# A nanobody meets a core-binding domain

The starting design is a 125-residue nanobody that lays all three CDR loops across a largely helical target, a core-binding (CB) domain-containing protein from Enterocloster. The structures here are computed, and every verdict on binding is a prediction drawn from a modeled interface.

Target sequence: MIKEFVNYISSKEASDDTIKDYQLALNKIESDCNQDLNNISQDTLKEYIHRMKSAGLTLTTVKHRFYILLAYYKWAVASKYIDVNPVEGIMSEVDKWYAMA

Starting nanobody: DVQLVESGGGLVQPGGSLRLSCAASGRTRGLFAMGWFRQAPGKEREFVVAIPVLFDDFDAVSLEGRFTISRDNAKNTVYLQINSLRPEDTAVYYCASIRRLPSLFSWSVEDVDYWGQGTLVTVSS

Numbering runs sequentially along each chain, without an antibody scheme. In CDR1, Arg29 reaches the target's Glu13, and Phe32 rests against target Thr18 and Tyr22. CDR2 sets Phe55 and Phe58 against the helices, while CDR3 adds Pro102, Leu104 and Phe105. Mutations are always in the binder, and each mutant is compared with the parent sequence, the best design up to that point.

## The loops across the helical face

If we swap in Arg29Leu, Pro52Leu and Ser106Gly, does the binder hold on any differently? Yes, it is predicted to lose much of its hold. Arg29 forms a salt bridge with target Glu13 and a hydrogen bond to the backbone of target Ser11, and leucine can make neither. Pro52's contact with target Tyr67 is also at stake, and the mutant finds no reliable placement.

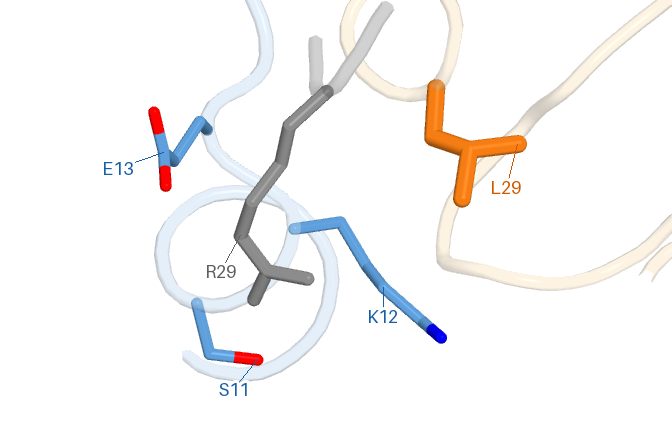
Arg29Leu overlaid on the parent's pose near target Ser11, Lys12 and Glu13, with the old side chain gray, the new one orange and target residues blue. Dashes in these pictures mark polar contacts in a single prediction; the discussion ignores those that don't recur across predictions.

Would Phe55Ile with Phe105Leu bind better or worse than the parent sequence? Far worse, by prediction. Phe55 nestles against target Ile9, Tyr22 and Ala71, and Phe105 against target Lys63 and Tyr67. Both replacements are hydrophobic, yet docking becomes uncertain, suggesting that size or shape matters at one or both sites.

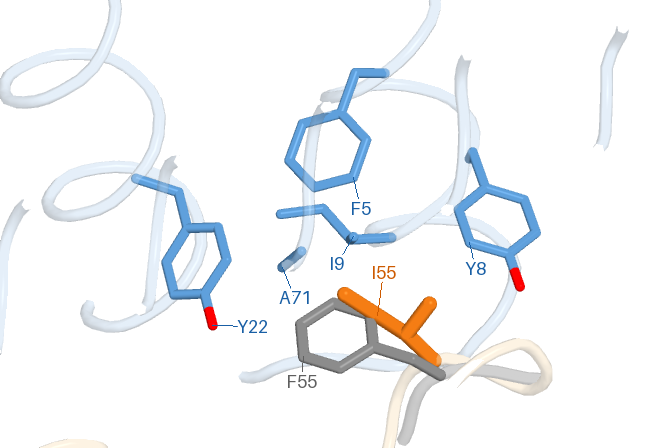
Phe55Ile among target Phe5, Tyr8, Ile9, Tyr22 and Ala71.

Is the Leu54Asn, Asp57Val and Phe58Asn mutant an upgrade or a downgrade? A large predicted downgrade, with no dependable pose. In CDR2, Leu54 lies against target Lys12 and Ala14, Asp57 against Lys74, and Phe58 across Tyr67, Leu70, Ala71 and Lys74. Small polar asparagines probably cover the nonpolar patches poorly.

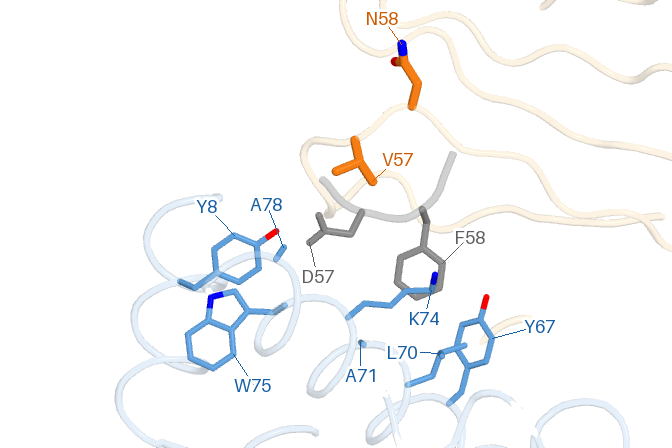
Phe58Asn and Asp57Val overlaid on the parent's pose near target Tyr67, Leu70, Ala71 and Lys74.

Does Phe55Ser with Arg99Thr hold the target more tightly? Seemingly not; the predicted grip loosens sharply and the pose is unresolved. CDR3's Arg99 only grazes target Ser15 and Thr18, so suspicion falls on serine leaving the space around Phe55 empty.

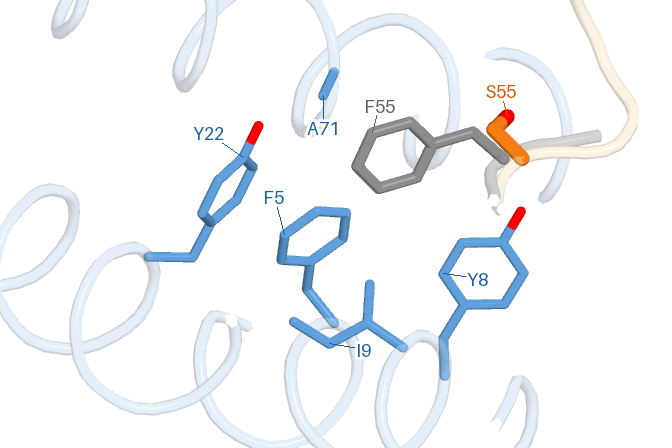
Phe55Ser overlaid on the parent's pose near target Ile9, Tyr22 and Ala71.

What happens to affinity with Arg29Glu and Ser103Asp? Predicted affinity falls. Glu29 loses arginine's salt bridge and hydrogen bond and merely brushes target Glu13, whose negative charge it now shares. Asp103 in CDR3 offers only a faint touch on target Thr60 in return.

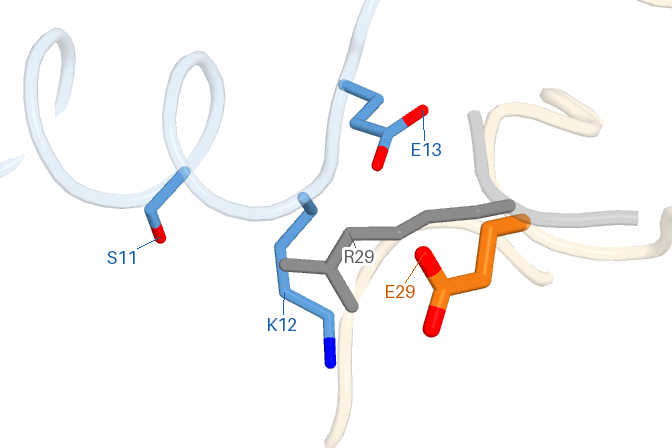
Arg29Glu beside target Ser11, Lys12 and Glu13.

Are Gly30Asn and Phe105Ile together a help or a hindrance? A major hindrance in the model, which cannot settle on a pose. Gly30 skims target Lys12 and Glu13, and replacing it may restrict CDR1's backbone. Isoleucine also lacks the flat ring that Phe105 presents to target Tyr67.

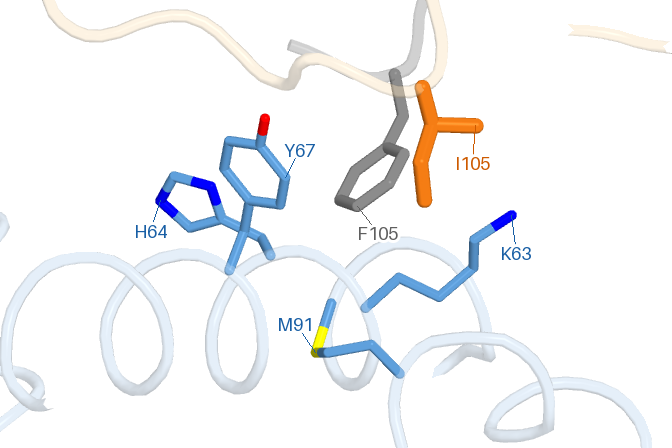
Phe105Ile overlaid on the parent's pose near target Lys63, His64, Tyr67 and Met91.

## CDR1 and CDR2, around target Glu13 and Tyr22

Does swapping in Gly30Trp and Phe55Tyr change the hold? Yes, the predicted hold is far weaker, and no clear pose emerges. Tyrosine keeps the ring but brings a hydroxyl toward nonpolar target Ile9 and Ala71, while tryptophan adds great bulk to CDR1. Either could be responsible.

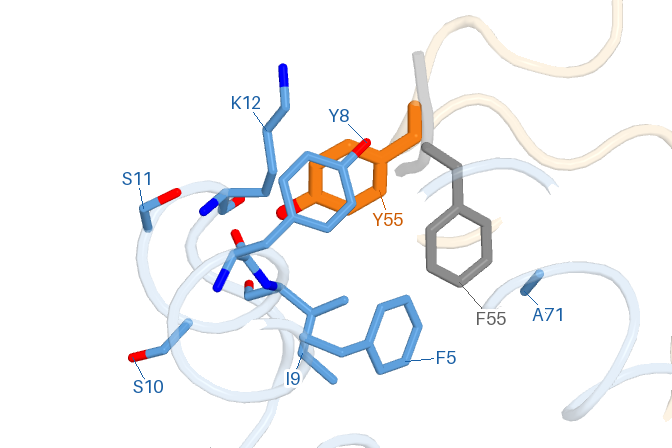
Phe55Tyr overlaid on the parent's pose near target Phe5, Tyr8, Ile9 and Ala71.

Would Arg29Tyr with Gly30Pro bind better or worse? Predicted binding drops steeply, leaving the placement uncertain. Tyrosine has no positive charge for target Glu13, and proline may stiffen the loop in an unsuitable shape.

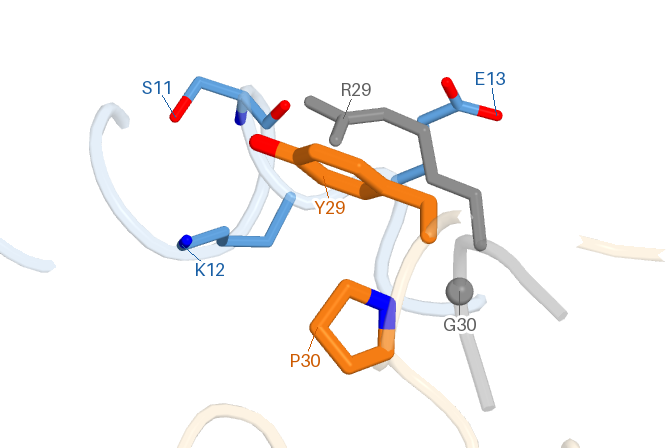
Arg29Tyr and Gly30Pro overlaid on the parent's pose beside target Ser11, Lys12 and Glu13.

Is Phe32Ile with Phe55Ser an upgrade or a downgrade? A severe downgrade in predicted binding. Both original rings touch target Tyr22, so removing them plausibly strips away a shared hydrophobic cluster. The model offers no trustworthy pose to check this against.

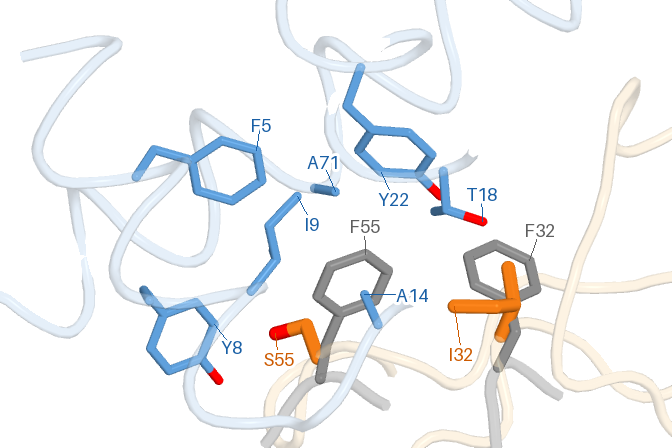
Phe55Ser and Phe32Ile near target Ile9, Thr18, Tyr22 and Ala71.

Does Pro52Trp with Phe55Ile grip more tightly? Seemingly not; the modeled grip is much looser, with no stable placement. Tryptophan may crowd target Tyr67 where compact proline fits, and branched isoleucine is again unlikely to reproduce Phe55's contacts.

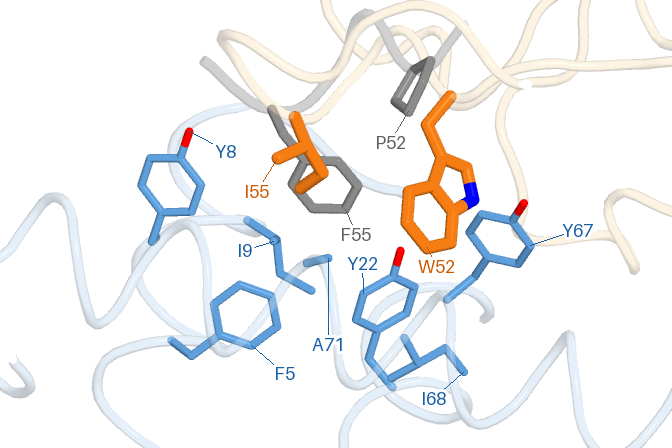
Phe55Ile and Pro52Trp near target Ile9, Tyr22, Tyr67 and Ala71.

## CDR2 and CDR3, along the helix from Thr60 to Lys74

What do Ile98Thr and Pro102Lys do to affinity? Predicted affinity declines. Pro102 rests on target Asp21 and Tyr22, whereas Lys102 instead makes a backbone hydrogen bond with target His64, perhaps a poor trade here. Position 98 has no consistent target contact either way.

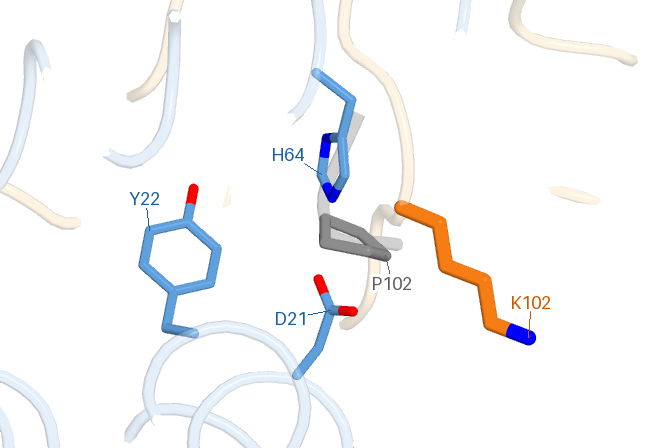
Pro102Lys near target Asp21, Tyr22 and His64.

Do Phe32Tyr, Phe58Met and Ser106Asp help or hinder? They are predicted to help greatly. Tyr32 keeps phenylalanine's contacts and adds a hydrogen bond to target Tyr22. Flexible, hydrophobic Met58 covers the same target residues as Phe58, and Asp106, replacing an unengaged serine, hydrogen bonds to target Thr60.

Binder Phe55 also gains target Tyr8 and Tyr67, although Asp56 loses its backbone bond to Tyr8 and Phe105 leaves Tyr67. The credit cannot be divided, and all three mutations enter the parent sequence.

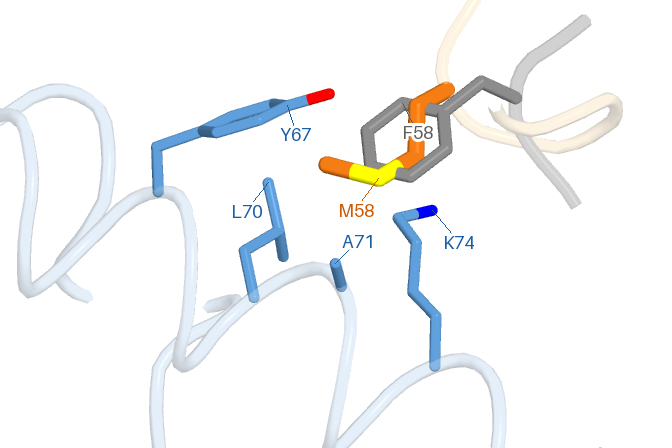
Phe58Met against target Tyr67, Leu70, Ala71 and Lys74.

If we swap in Phe55Leu, Asp56Asn and Leu104Pro, is the hold any different? Yes, it is expected to be far weaker, and the pose becomes unreliable. Leucine may underfill Phe55's site, which now spans target Phe5, Tyr8, Ile9, Tyr22, Tyr67 and Ala71. Asparagine cannot keep Asp56's salt bridge to target Lys12, and proline may disturb Leu104's contact with Tyr67.

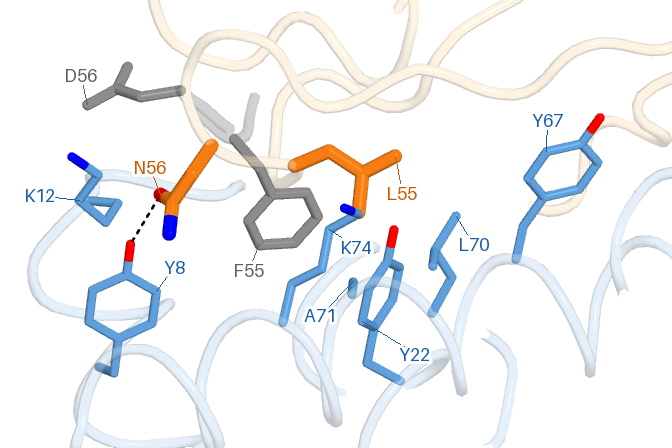
Phe55Leu and Asp56Asn near target Tyr8, Lys12, Tyr22 and Ala71.

Would Ile98Thr with Ser103Asn bind better or worse? Better; predicted binding improves. Ser103 has no lasting target contact, but the longer asparagine hydrogen bonds to target Thr60's backbone and leans on His64. Thr98 still makes no steady contact, so any effect is probably indirect.

Binder Asp59 and Arg99 gain backbone hydrogen bonds with target Tyr67 and Thr18, respectively, and framework Val61 meets Tyr67. Some contacts go, including Asp56's salt bridge. Both mutations are carried forward.

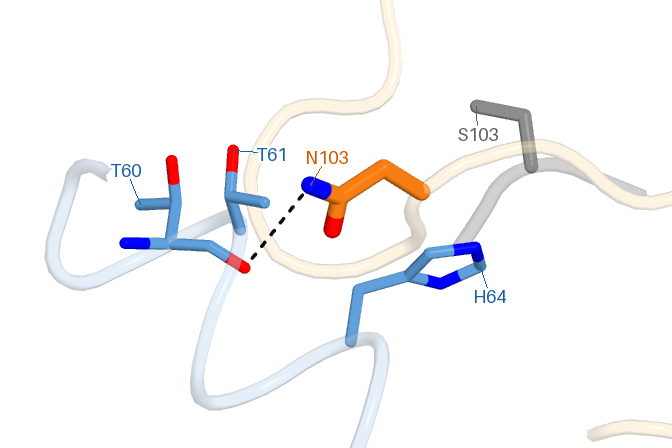
Ser103Asn beside target Thr60, Thr61 and His64.

## Around target Asp17, Asp21 and Tyr67

Is Pro102Lys with Val112Ile an upgrade or a downgrade? A predicted upgrade. Their own contacts don't explain it: position 102 just grazes target His64 before and after, and 112 stays unengaged. However, binder Arg100 now forms salt bridges with target Asp17 and Asp21, while Tyr32 lets go of target Tyr22 and Leu54 of Lys12.

Replacing proline may let CDR3 rearrange. Pro102Lys appeared in a weaker mutant earlier, but that proline still had contacts with Asp21 and Tyr22 to lose, so context seems to matter. Both mutations join the parent sequence.

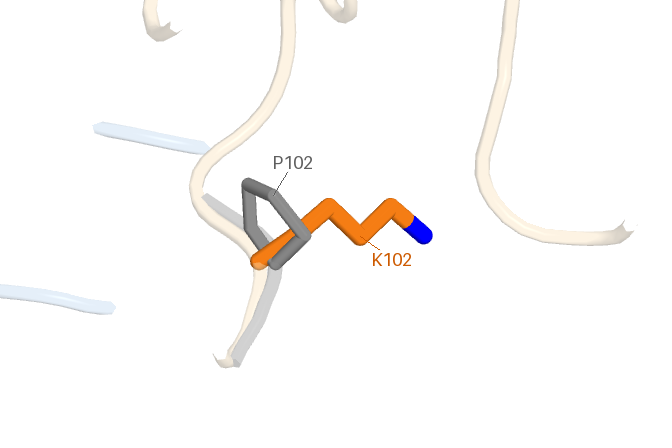
Pro102Lys, with no target residue near enough to be drawn.

Does Arg29Ser with Pro52Arg hold on more tightly? Seemingly not; the predicted grip loosens. Arg52 adds hydrogen bonds to target Tyr22 and Tyr67, but Ser29 keeps only a hydrogen bond to target Glu13. The lost salt bridge may outweigh the gains, along with binder Phe55 leaving target Phe5 and Met58 leaving Tyr67.

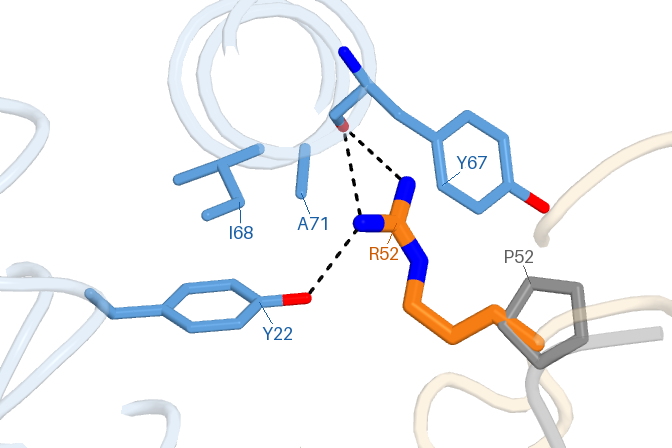
Pro52Arg near target Tyr22, Tyr67, Ile68 and Ala71.

What happens to affinity with Leu101Phe and Asp106Ser? It is predicted to fall. Phe101 keeps leucine's contacts with target Thr18, Asp21, Tyr22 and His64, and reaches Ile68 too. Ser106 gives up what is by now a faint touch on target Thr60. The likelier cost is binder Arg100 losing its salt bridges, even though Asp56 regains its own.

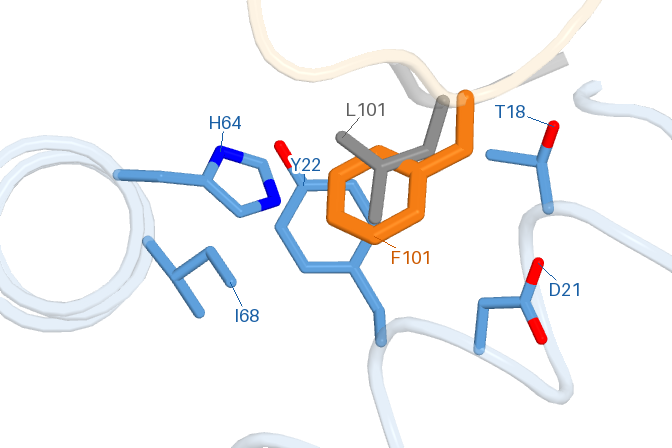
Leu101Phe among target Thr18, Asp21, Tyr22, His64 and Ile68.

Are Leu101Pro and Phe105Met a help or a hindrance? A large hindrance to predicted binding. Pro101, which has no backbone NH, loses the hydrogen bond with target Thr18 and no longer reaches Tyr22 or His64. Met105 keeps none of the ring's contacts with target Thr60, Lys63, His64, Tyr67 and Met91. Arg100's salt bridges disappear as well.

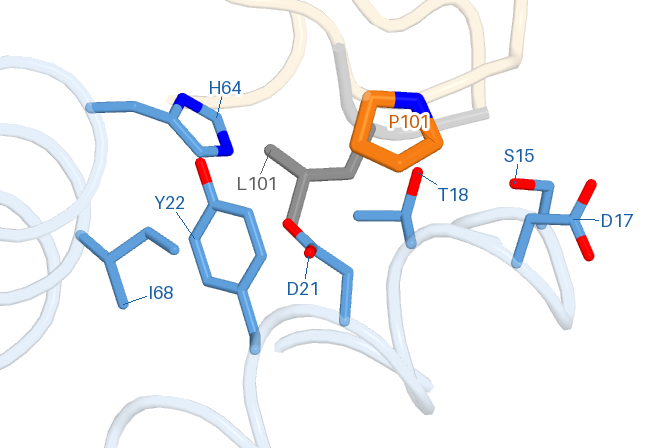
Leu101Pro near target Asp17, Thr18, Asp21, Tyr22 and His64.

Does swapping in Pro52Thr, Leu54Ile and Asp56Glu change the hold? Yes, the modeled hold weakens greatly. Thr52 adds a hydrogen bond to target Tyr67, Ile54 touches target Lys12 as well as Ala14, and Glu56 stays peripheral. Binder Arg100 loses its bridge to target Asp21, but the contacts hardly explain so large a drop.

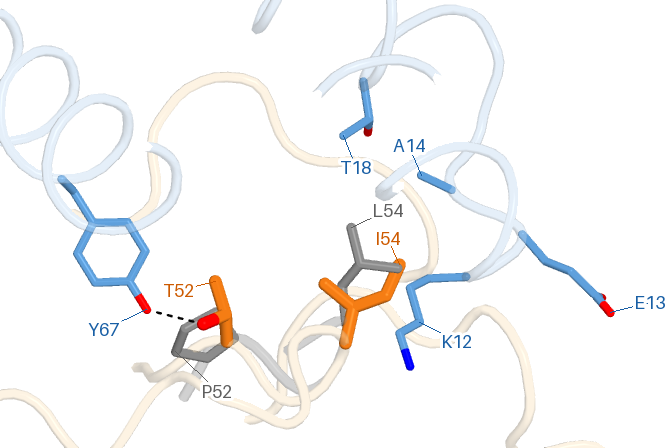
Leu54Ile and Pro52Thr near target Lys12, Ala14 and Tyr67.

## What this target wants

The best design carries Phe32Tyr, Phe58Met, Ile98Thr, Pro102Lys, Ser103Asn, Ser106Asp and Val112Ile. It is predicted to bind far better than the starting nanobody, with a confidently modeled interface.

Final nanobody: DVQLVESGGGLVQPGGSLRLSCAASGRTRGLYAMGWFRQAPGKEREFVVAIPVLFDDMDAVSLEGRFTISRDNAKNTVYLQINSLRPEDTAVYYCASTRRLKNLFDWSVEDIDYWGQGTLVTVSS

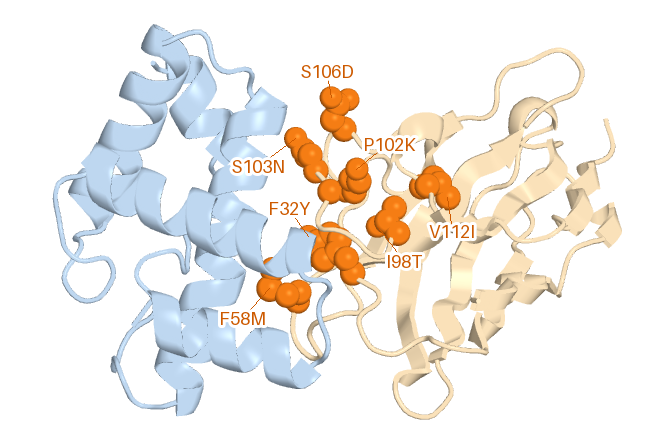
The final complex, with the target pale blue, the binder pale orange and side chains that differ from the start as orange spheres.

The predictions favor a hydrophobic center: binder Phe55 against target Phe5, Tyr8, Ile9, Tyr22 and Ala71, and binder Phe105 across target Lys63, His64, Tyr67 and Met91. Every mutant replacing either ring fares far worse, though always with other mutations present. Position 58 accepts phenylalanine or methionine, compact Pro52 sits against target Tyr67, and Leu101 supplies both packing and a backbone bond to target Thr18.

Around that center, the models favor positive charge facing the target's acids, with binder Arg29 at Glu13 and Arg100 at Asp17 and Asp21. They also favor a polar side chain such as Asn103 reaching target Thr60's backbone. They argue against removing the charge at 29, replacing Gly30, putting proline at 101, or gaining a local contact at the expense of Arg100's salt bridges.